Side-chain replacements in a nanobody against phenol hydroxylase

The target was phenol hydroxylase from Acinetobacter: MPVVSYQSNYVGQVRDSQDQFNGHQLLFIEWLGHFSIASPIAVLVKPEMTFQNLIDQVLAASSFVNVDDWKNIDWSKVKWTHFKKSMIVELNSSLAQAGISHKSMLTFETPALTGI

The starting nanobody, numbered sequentially along its chain, was: QVQLAESGGGLVQPGGSLRLSCSASGGLSGFQVVGWYRQAPGKQRELVASILRSGGGDTNYADSVKGRFTISRDNVEKRVYLEMNNLKPEDTAVYYCNAMNWLREYWGQGTQVTVSS

The predicted pose of the binder on its target:
């Protein structure tokens, strides 16, 4: 059910390819199970950015850092999902190498943290 | 079905100012990105400015409008604005409001901005 309407991105995807936000991609990011903060967030990123850079430069500048659990994240144990499909993330790999494209939805989960 | 409505277009002399407004029939709170695009005759539609709901309301501008245009939002009235200052003939175009989330993207019908002496 929730994936069907996203698969019909025909309306927006074709029109956006020429307007790739001046070389940047739009990325939606959700921190699963942390209800005290508005999620998903939208960020602008370059395709060549690594997951380590995303964490250190983008997420660390986001409202996610205001959640107490943020300081306790072990990124080596984080579970990542791209369009509701689990993925294995190498932190030194780029977003493009992982198949992340314009308007992608990333969800990350921190299983040992309670969501406060 | 979401409907976007633009207003504020018109004819203005070079150096003049206009303020565009965009509203949505159900409000804009469900959209993570709201922005303005423009299309001049014979050209492709291009991004002018966008404002993200998260990340402290980050804004993004086309290089051609930086320092002259300002995008902002008014959560009380549930509108997004484009303040256009120091307008130039090359800013002449139809301006479209765009609102999107991870599932859907919506476009307004457009408002004409003409910069001519």
């Amino acid at each position: 059910m929730p994936v069907v309407s996203y698969q019909s991105n025909y309306v927006g995807q074709v029109r956006d390819s020429q307007d790739q936000f001046n070389g940047h991609q739009l990325l939606f990011i959700e921190w699963l199970g942390h209800f005290s903060i508005a999620s998903p967030i939208a960020v602008l990123v370059k395709p060549e950015m690594t997951f380590q850079n995303l964490i250190d430069q983008v997420l660390a500048a986001s409202s996610f850092v205001n959640v107490d659990d943020w300081k306790n994240i072990d990124w080596s144990k984080v579970k990542w999902t791209h369009f509701k499909k689990s993925m294995i993330v190498e932190l030194n790999s780029s977003l493009a190498q992982a198949g992340i494209s314009h308007k992608s939805m990333l969800t990350f989960e921190t299983p040992a943290l309670t969501g406060i | 079905q979401v409907q976007l409505a633009e207003s504020g277009g018109g004819l203005v002399q070079p150096g003049g100012s206009l303020r565009l407004s965009c509203s949505a029939s159900g409000g804009l709170s469900g959209f993570q990105v709201v922005g303005w695009y423009r299309q001049a005759p014979g050209k492709q539609r291009e991004l002018v400015a966008s404002i993200l709901r998260s990340g402290g309301g980050d804004t993004n501008y086309a290089d051609s409008v930086k320092g002259r245009f300002t995008i902002s939002r008014d959560n009380v009235e549930k509108r997004v604005y484009l303040e256009m200052n120091n307008l130039k003939p090359e800013d002449t175009a139809v301006y479209y409001c765009n609102a999107m989330n991870w599932l859907r993207e919506y476009w307004g019908q457009g408002t004409q901005v003409t910069v001519s002496s």

All structures and outcomes here were computed, and none was measured in an assay.

The first step was V33->T/S50->G in the binder. V33 in CDR1 had rested against target L26, and S50 in CDR2 had grazed target F21. The predicted result was a loss of binding relative to the parent, meaning the best design so far, which was kept unless a variant beat it. The variant could not be placed on the target with confidence. A hydroxyl beside a leucine or a more flexible backbone could each have been responsible.

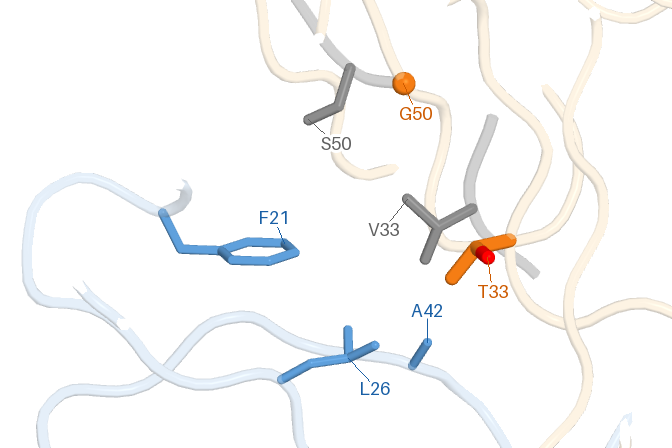
V33->T/S50->G is shown near target F21, L26 and A42, with old side chains gray, new ones orange and target residues blue. The close-ups each come from a single predicted structure, whose polar contacts are dashed; some don't hold up in repeat predictions, and the text doesn't count them.

The next step was L52->F/E105->K. Binder L52 in CDR2 had touched target A42 and V43, while E105 in CDR3 had formed a salt bridge with target K103. With both replacements in the sequence, predicted affinity was lower. No reliable pose emerged. Lysine may have turned an attraction into a repulsion, or the phenyl ring may have crowded the target strand.

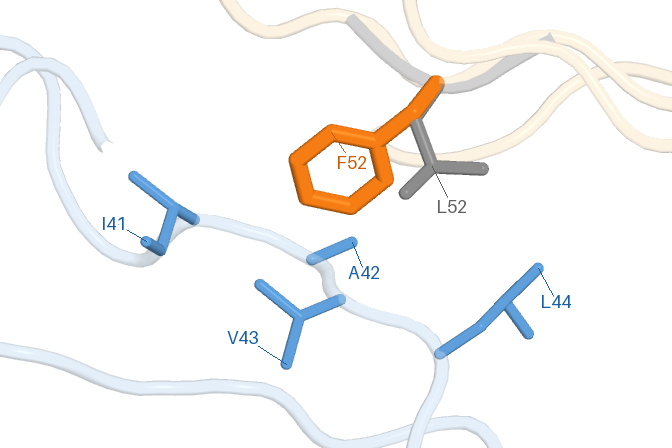
L52->F is overlaid on the parent's pose beside target I41, A42, V43 and L44.

L103->W changed a CDR3 residue that had no lasting contact with the target. The expected effect was weaker binding. The variant's placement was uncertain, so the contacts offered no explanation.

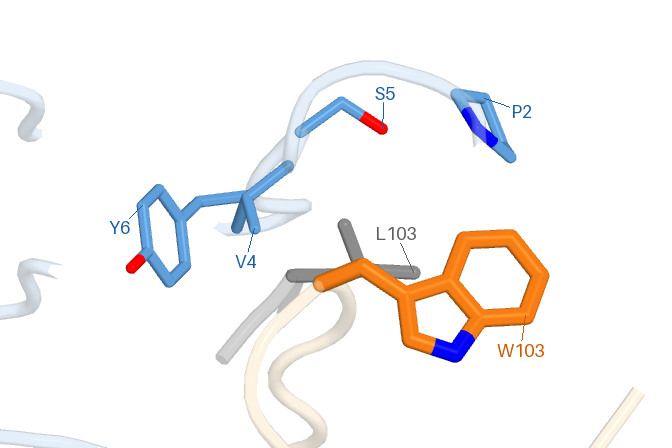
L103->W is shown with target P2, V4, S5 and Y6.

N101->V replaced a CDR3 asparagine that had only brushed target F28. In the prediction, this variant seemed to bind less strongly than the parent. It had no dependable pose. Asparagine can support a loop through hydrogen bonds that a valine side chain cannot make, which may have mattered here.

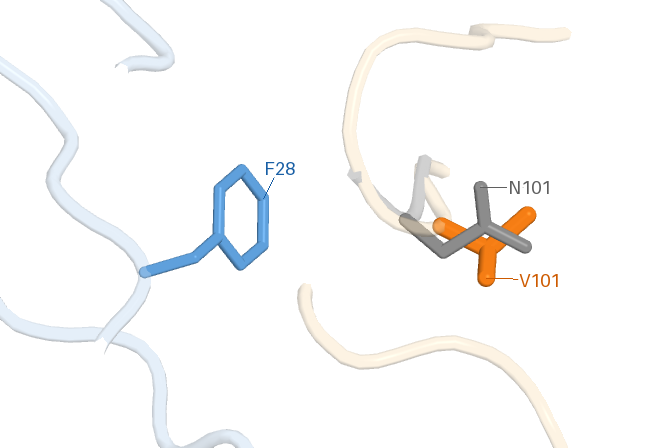
N101->V is overlaid on the parent's pose next to target F28.

G57->L/L103->S altered positions in CDR2 and CDR3, neither of which had steadily touched the target. The computed call was a gain in binding, and the variant became the parent. Neither new residue made steady contact either, but the binder shifted: its R53 gained a hydrogen bond to target A42, backbone to backbone, and its W102 left target P40. The benefit was probably indirect, and this step alone could not assign it to either replacement.

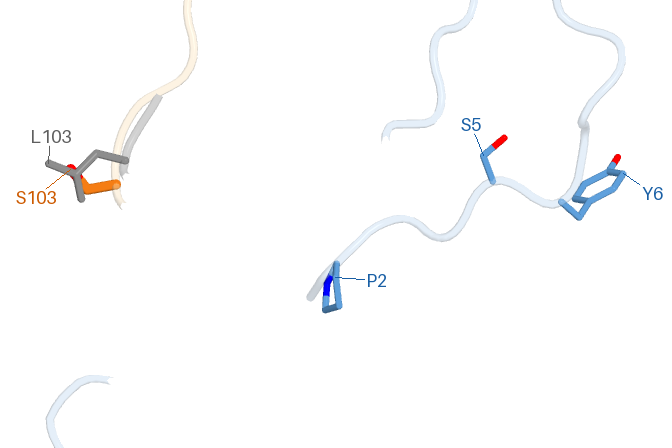
L103->S is shown with target P2, S5 and Y6.

G55->L added a side chain to a CDR2 glycine that had lightly touched target S63. Once it was in place, modelled affinity was lower. L55 lay against target S62, while binder L52 lost contact with target L26. The loop may have needed the small size or backbone freedom of glycine more than an extra contact.

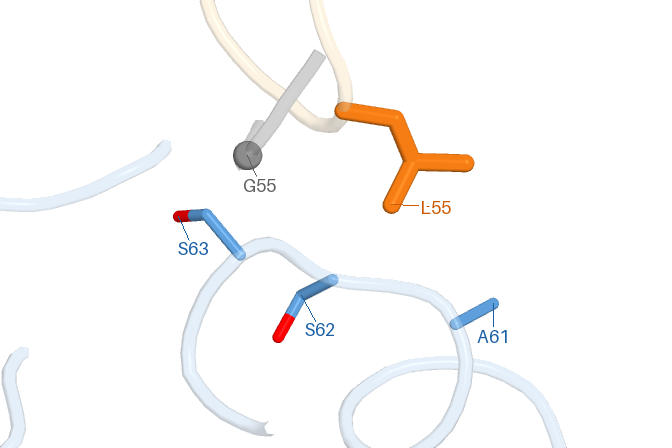
G55->L is shown beside target A61, S62 and S63.

R53->F replaced the CDR2 arginine whose backbone had bonded to that of target A42. Binding was predicted to weaken. F53 held no steady contact, and the binder moved. Its S54 gained a hydrogen bond to the target A42 backbone and its W102 reached target P40, but its Q32 left target P40 and its L52 left target L26. Although the lost hydrogen bond belonged to the main chain, the arginine side chain may have favored the loop shape that allowed it.

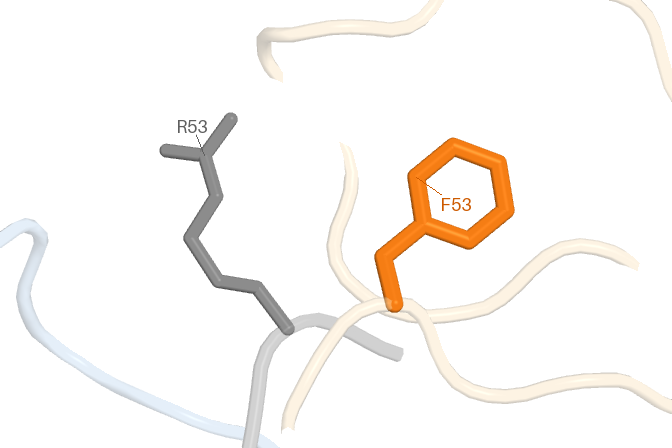
R53->F is shown with no target residue close enough to draw.

R53->I/E105->Q changed that same arginine along with binder E105, which had paired with target K103 while lying near the like charge of target D16. The variant appeared, by computation, to bind far less strongly than the parent. It could not be positioned reliably. Glutamine would ease the repulsion but sacrifice the salt bridge, and branched isoleucine might distort CDR2, so either could have contributed.

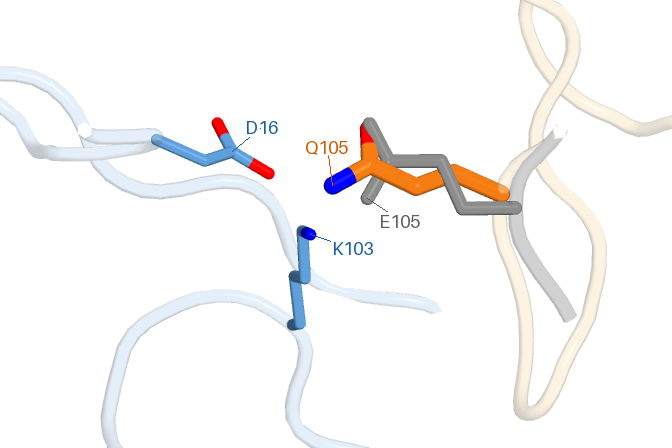
E105->Q is overlaid on the parent's pose with target D16 and K103.

Next came S54->N/W102->P. Binder S54 had skimmed target I41, A42, V43, S62 and S63, and binder W102 had leaned on target F28 and M105. The prediction was a gain in binding, so this variant became the parent. In a shifted pose, the N54 backbone formed a hydrogen bond with that of target S63, and P102 touched target F28, P40 and M105. The compact, rigid proline ring may have suited this hydrophobic patch, though the two replacements had not been separated.

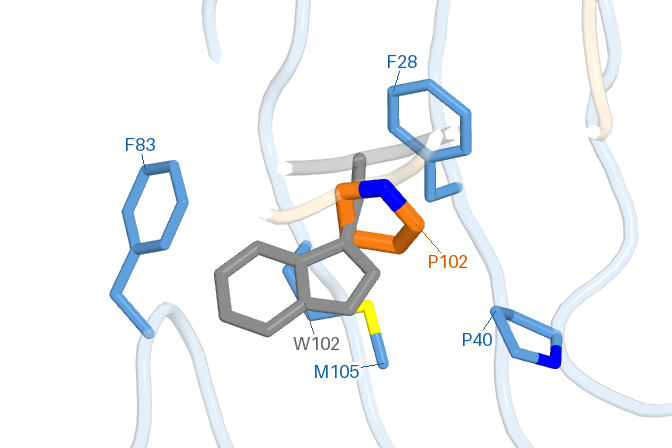
W102->P is shown among target F28, P40, F83 and M105.

R53->I/G55->Q replaced the binder arginine bonded to the target A42 backbone and the glycine at the edge of target S63. With this pair present, computed affinity fell. Q55 met target I41 and S62, but I53 had no stable contact. As the pose moved, binder L52 lost target L26 and L44, and binder N60 also lost target L44. A reshaped CDR2 plausibly gave up more along the target strands than it gained nearby.

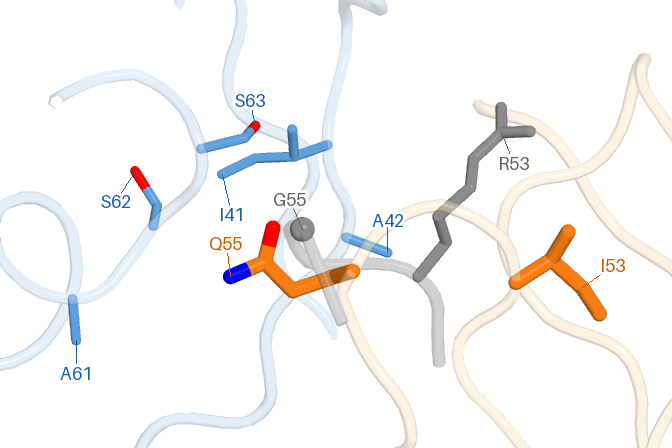
R53->I/G55->Q is shown near target I41, A42, S62 and S63, with the parent laid onto the new pose.

R53->F/E105->K involved the binder residues that supplied the backbone bond to target A42 and the salt bridge to target K103. The expected effect was much weaker binding. No trustworthy pose was found. Phenylalanine had already been unfavorable alone, and a lysine facing another lysine probably added to the cost.

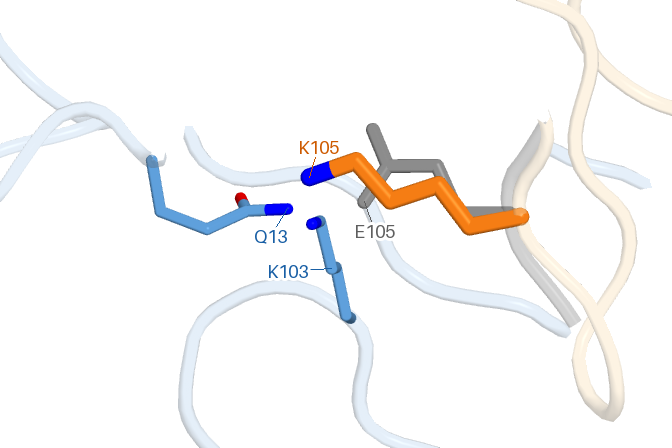
E105->K is overlaid on the parent's pose near target Q13 and K103.

N54->S restored serine where the binder's asparagine had made a backbone bond with target S63. The variant was predicted to bind about as strongly as the parent, which kept N54. S54 made only glancing contacts with target I41 to V43, S62 and S63, while framework R45 gained contact with target V14. Since P102 remained, this comparison pointed to W102->P as the main source of the gain from the earlier pair.

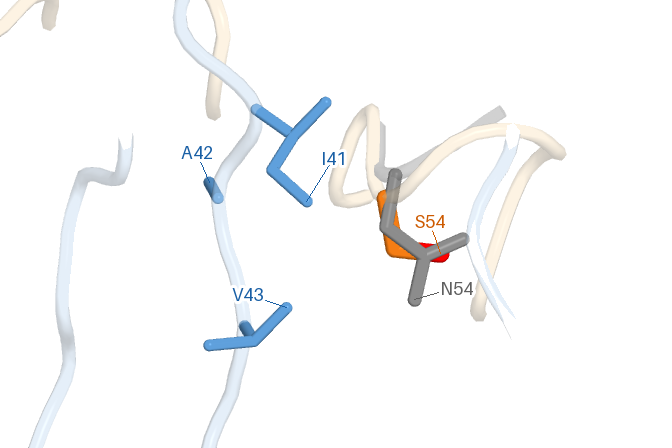
N54->S is shown beside target I41, A42 and V43.

N54->I put a hydrophobic side chain on that same backbone partner of target S63. The computed call was a loss of binding. I54 kept the backbone bond and pressed against target V43 and S62, but the pose shifted and binder L52 left target L26. With serine and asparagine about equal, the site seemed to prefer a small polar residue to a branched, greasy one.

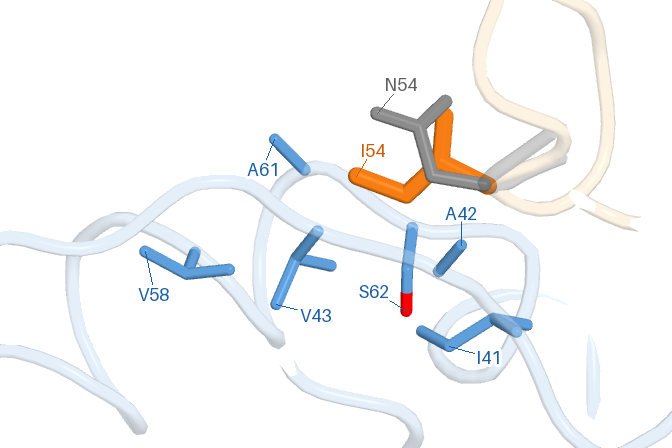
N54->I is shown with target I41, A42, V43 and S62.

In Q32->W/N54->H, the CDR1 glutamine had lain against target F28, P40 and I41, and the CDR2 asparagine had bonded to the target S63 backbone. Once both were replaced, predicted affinity was far lower. The modelled complex was too uncertain to read. Either ring may have been too bulky for its site.

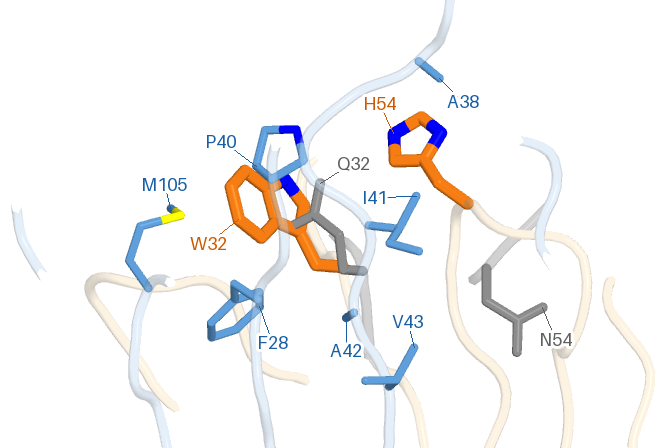
Q32->W/N54->H is shown near target F28, P40, I41, A42 and V43.

V33->D replaced the CDR1 valine that had nestled against target L26 and F28. Binding was expected to become much weaker. D33 retained only target L26. The pose shifted, framework L47 lost both its packing and its hydrogen bond with target Q20, and binder M100 lost target F28. The likely reason was the cost of removing a carboxylate from water to face nonpolar side chains.

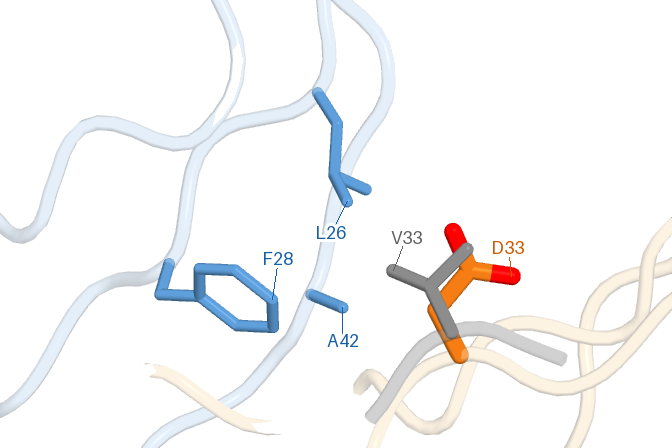
V33->D is shown facing target L26, F28 and A42.

L52->T/R53->L changed neighbors in CDR2. L52 had spanned target L26, A42, V43 and L44, and R53 had bonded to the target A42 backbone. In the prediction, the variant bound far less strongly than the parent. It lacked a convincing pose. Threonine would cover less hydrophobic surface, but losing the arginine could also have explained the result.

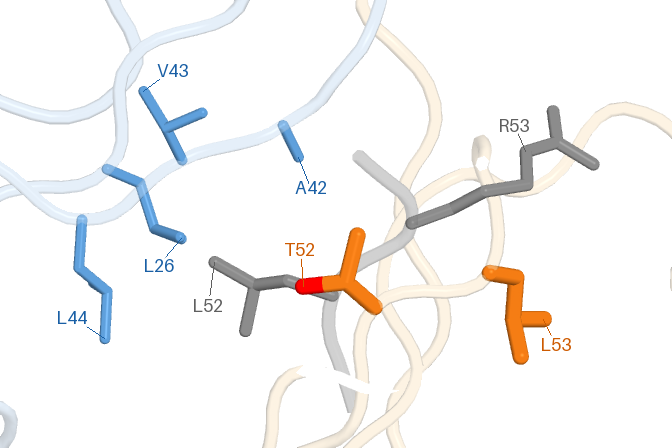
L52->T/R53->L is overlaid on the parent's pose with target L26, A42, V43 and L44.

L57->G restored glycine at a CDR2 position with no persistent target contact. The modelled result was a gain in binding, and the variant became the parent. G57 also made no steady contact, but binder N54 gained a hydrogen bond to the target A42 backbone, while binder L52 lost target L26. Glycine may have let the loop settle more comfortably. This also suggested that L103->S had driven the gain from G57->L/L103->S, although the surrounding sequence had since changed.

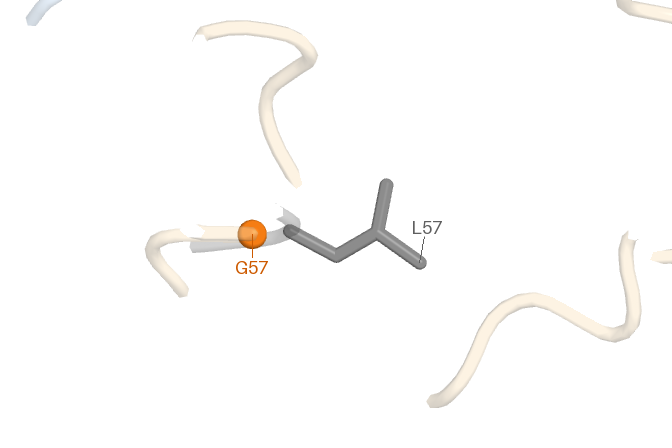
L57->G is shown with no target residue near enough to draw.

Q32->F/N101->V replaced the binder glutamine touching target F28, P40 and I41 and the asparagine just reaching target F28. With both in the sequence, computed affinity was far lower. F32 contacted target F28, S39 and P40 but not I41, and V101 had no steady partner. Binder L47 lost its hydrogen bond to target Q20, and binder M100 left target F28. The ring may have displaced its neighbors, though N101->V had been unfavorable alone.

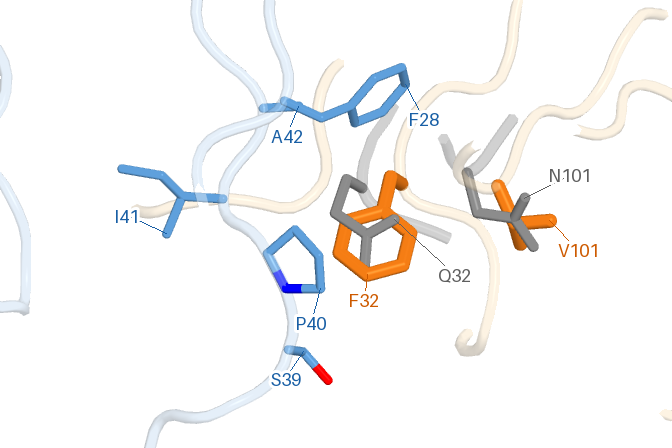
Q32->F/N101->V is shown near target F28, S39, P40 and I41.

Q32->W/P102->W changed binder residues that had shared target F28 and P40, with Q32 also touching target I41 and P102 target M105. The predicted effect was much weaker binding. No pose could be assigned with confidence. Two indole rings probably overcrowded the same patch.

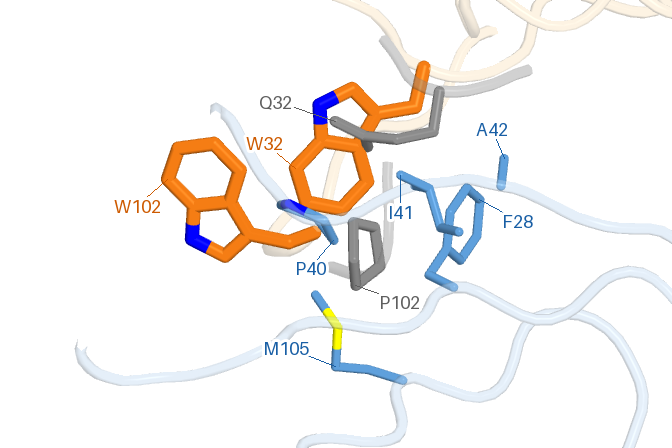
Q32->W/P102->W is shown with target F28, P40, I41 and M105.

The best design overall was the parent left by L57->G, which differed from the start by S54->N/W102->P/L103->S: QVQLAESGGGLVQPGGSLRLSCSASGGLSGFQVVGWYRQAPGKQRELVASILRNGGGDTNYADSVKGRFTISRDNVEKRVYLEMNNLKPEDTAVYYCNAMNPSREYWGQGTQVTVSS

Its predicted binding was far better than that of the start, and its modelled interface was moderately confident.

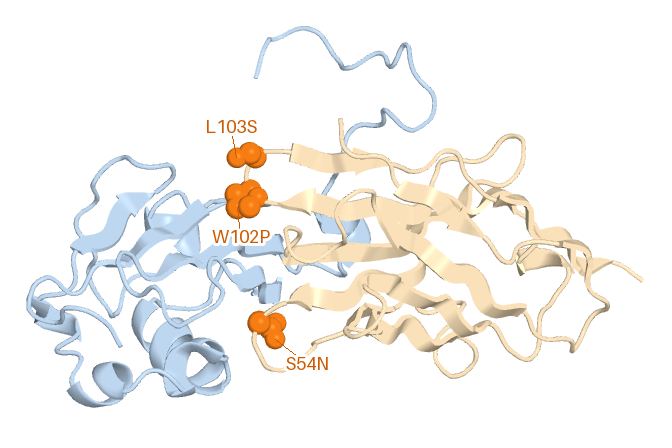
The whole final complex is shown with the target pale blue, the binder pale orange and side chains that differ from the start as orange spheres.

Taken together, the predictions favored moderately sized nonpolar side chains over the target's hydrophobic strands. Binder V33 and M100 covered target L26 and F28, binder L52 met target A42 and V43, and binder P102 fitted against target F28, P40 and M105 alongside binder Q32. From the framework, R45 touched target V14, L47 target Q20 and F21, and N60 target L44.

Around this core, they favored arginine at binder position 53 with its backbone bond to target A42, asparagine or serine at 54, and glutamate at 105 opposite target K103, although that glutamate was never replaced alone. Binder positions with little direct contact mattered too, with glycine preferred at 55 and 57, asparagine at 101 and probably serine at 103.

The predictions disfavored a negative charge at binder position 33, hydrophobic replacements at 53, 54, 55 and 57, and tryptophan at 102 or 103. On the weaker evidence of paired replacements, they also argued against aromatic rings at 32, giving up the leucine at 52, and neutralizing or reversing the charge at 105.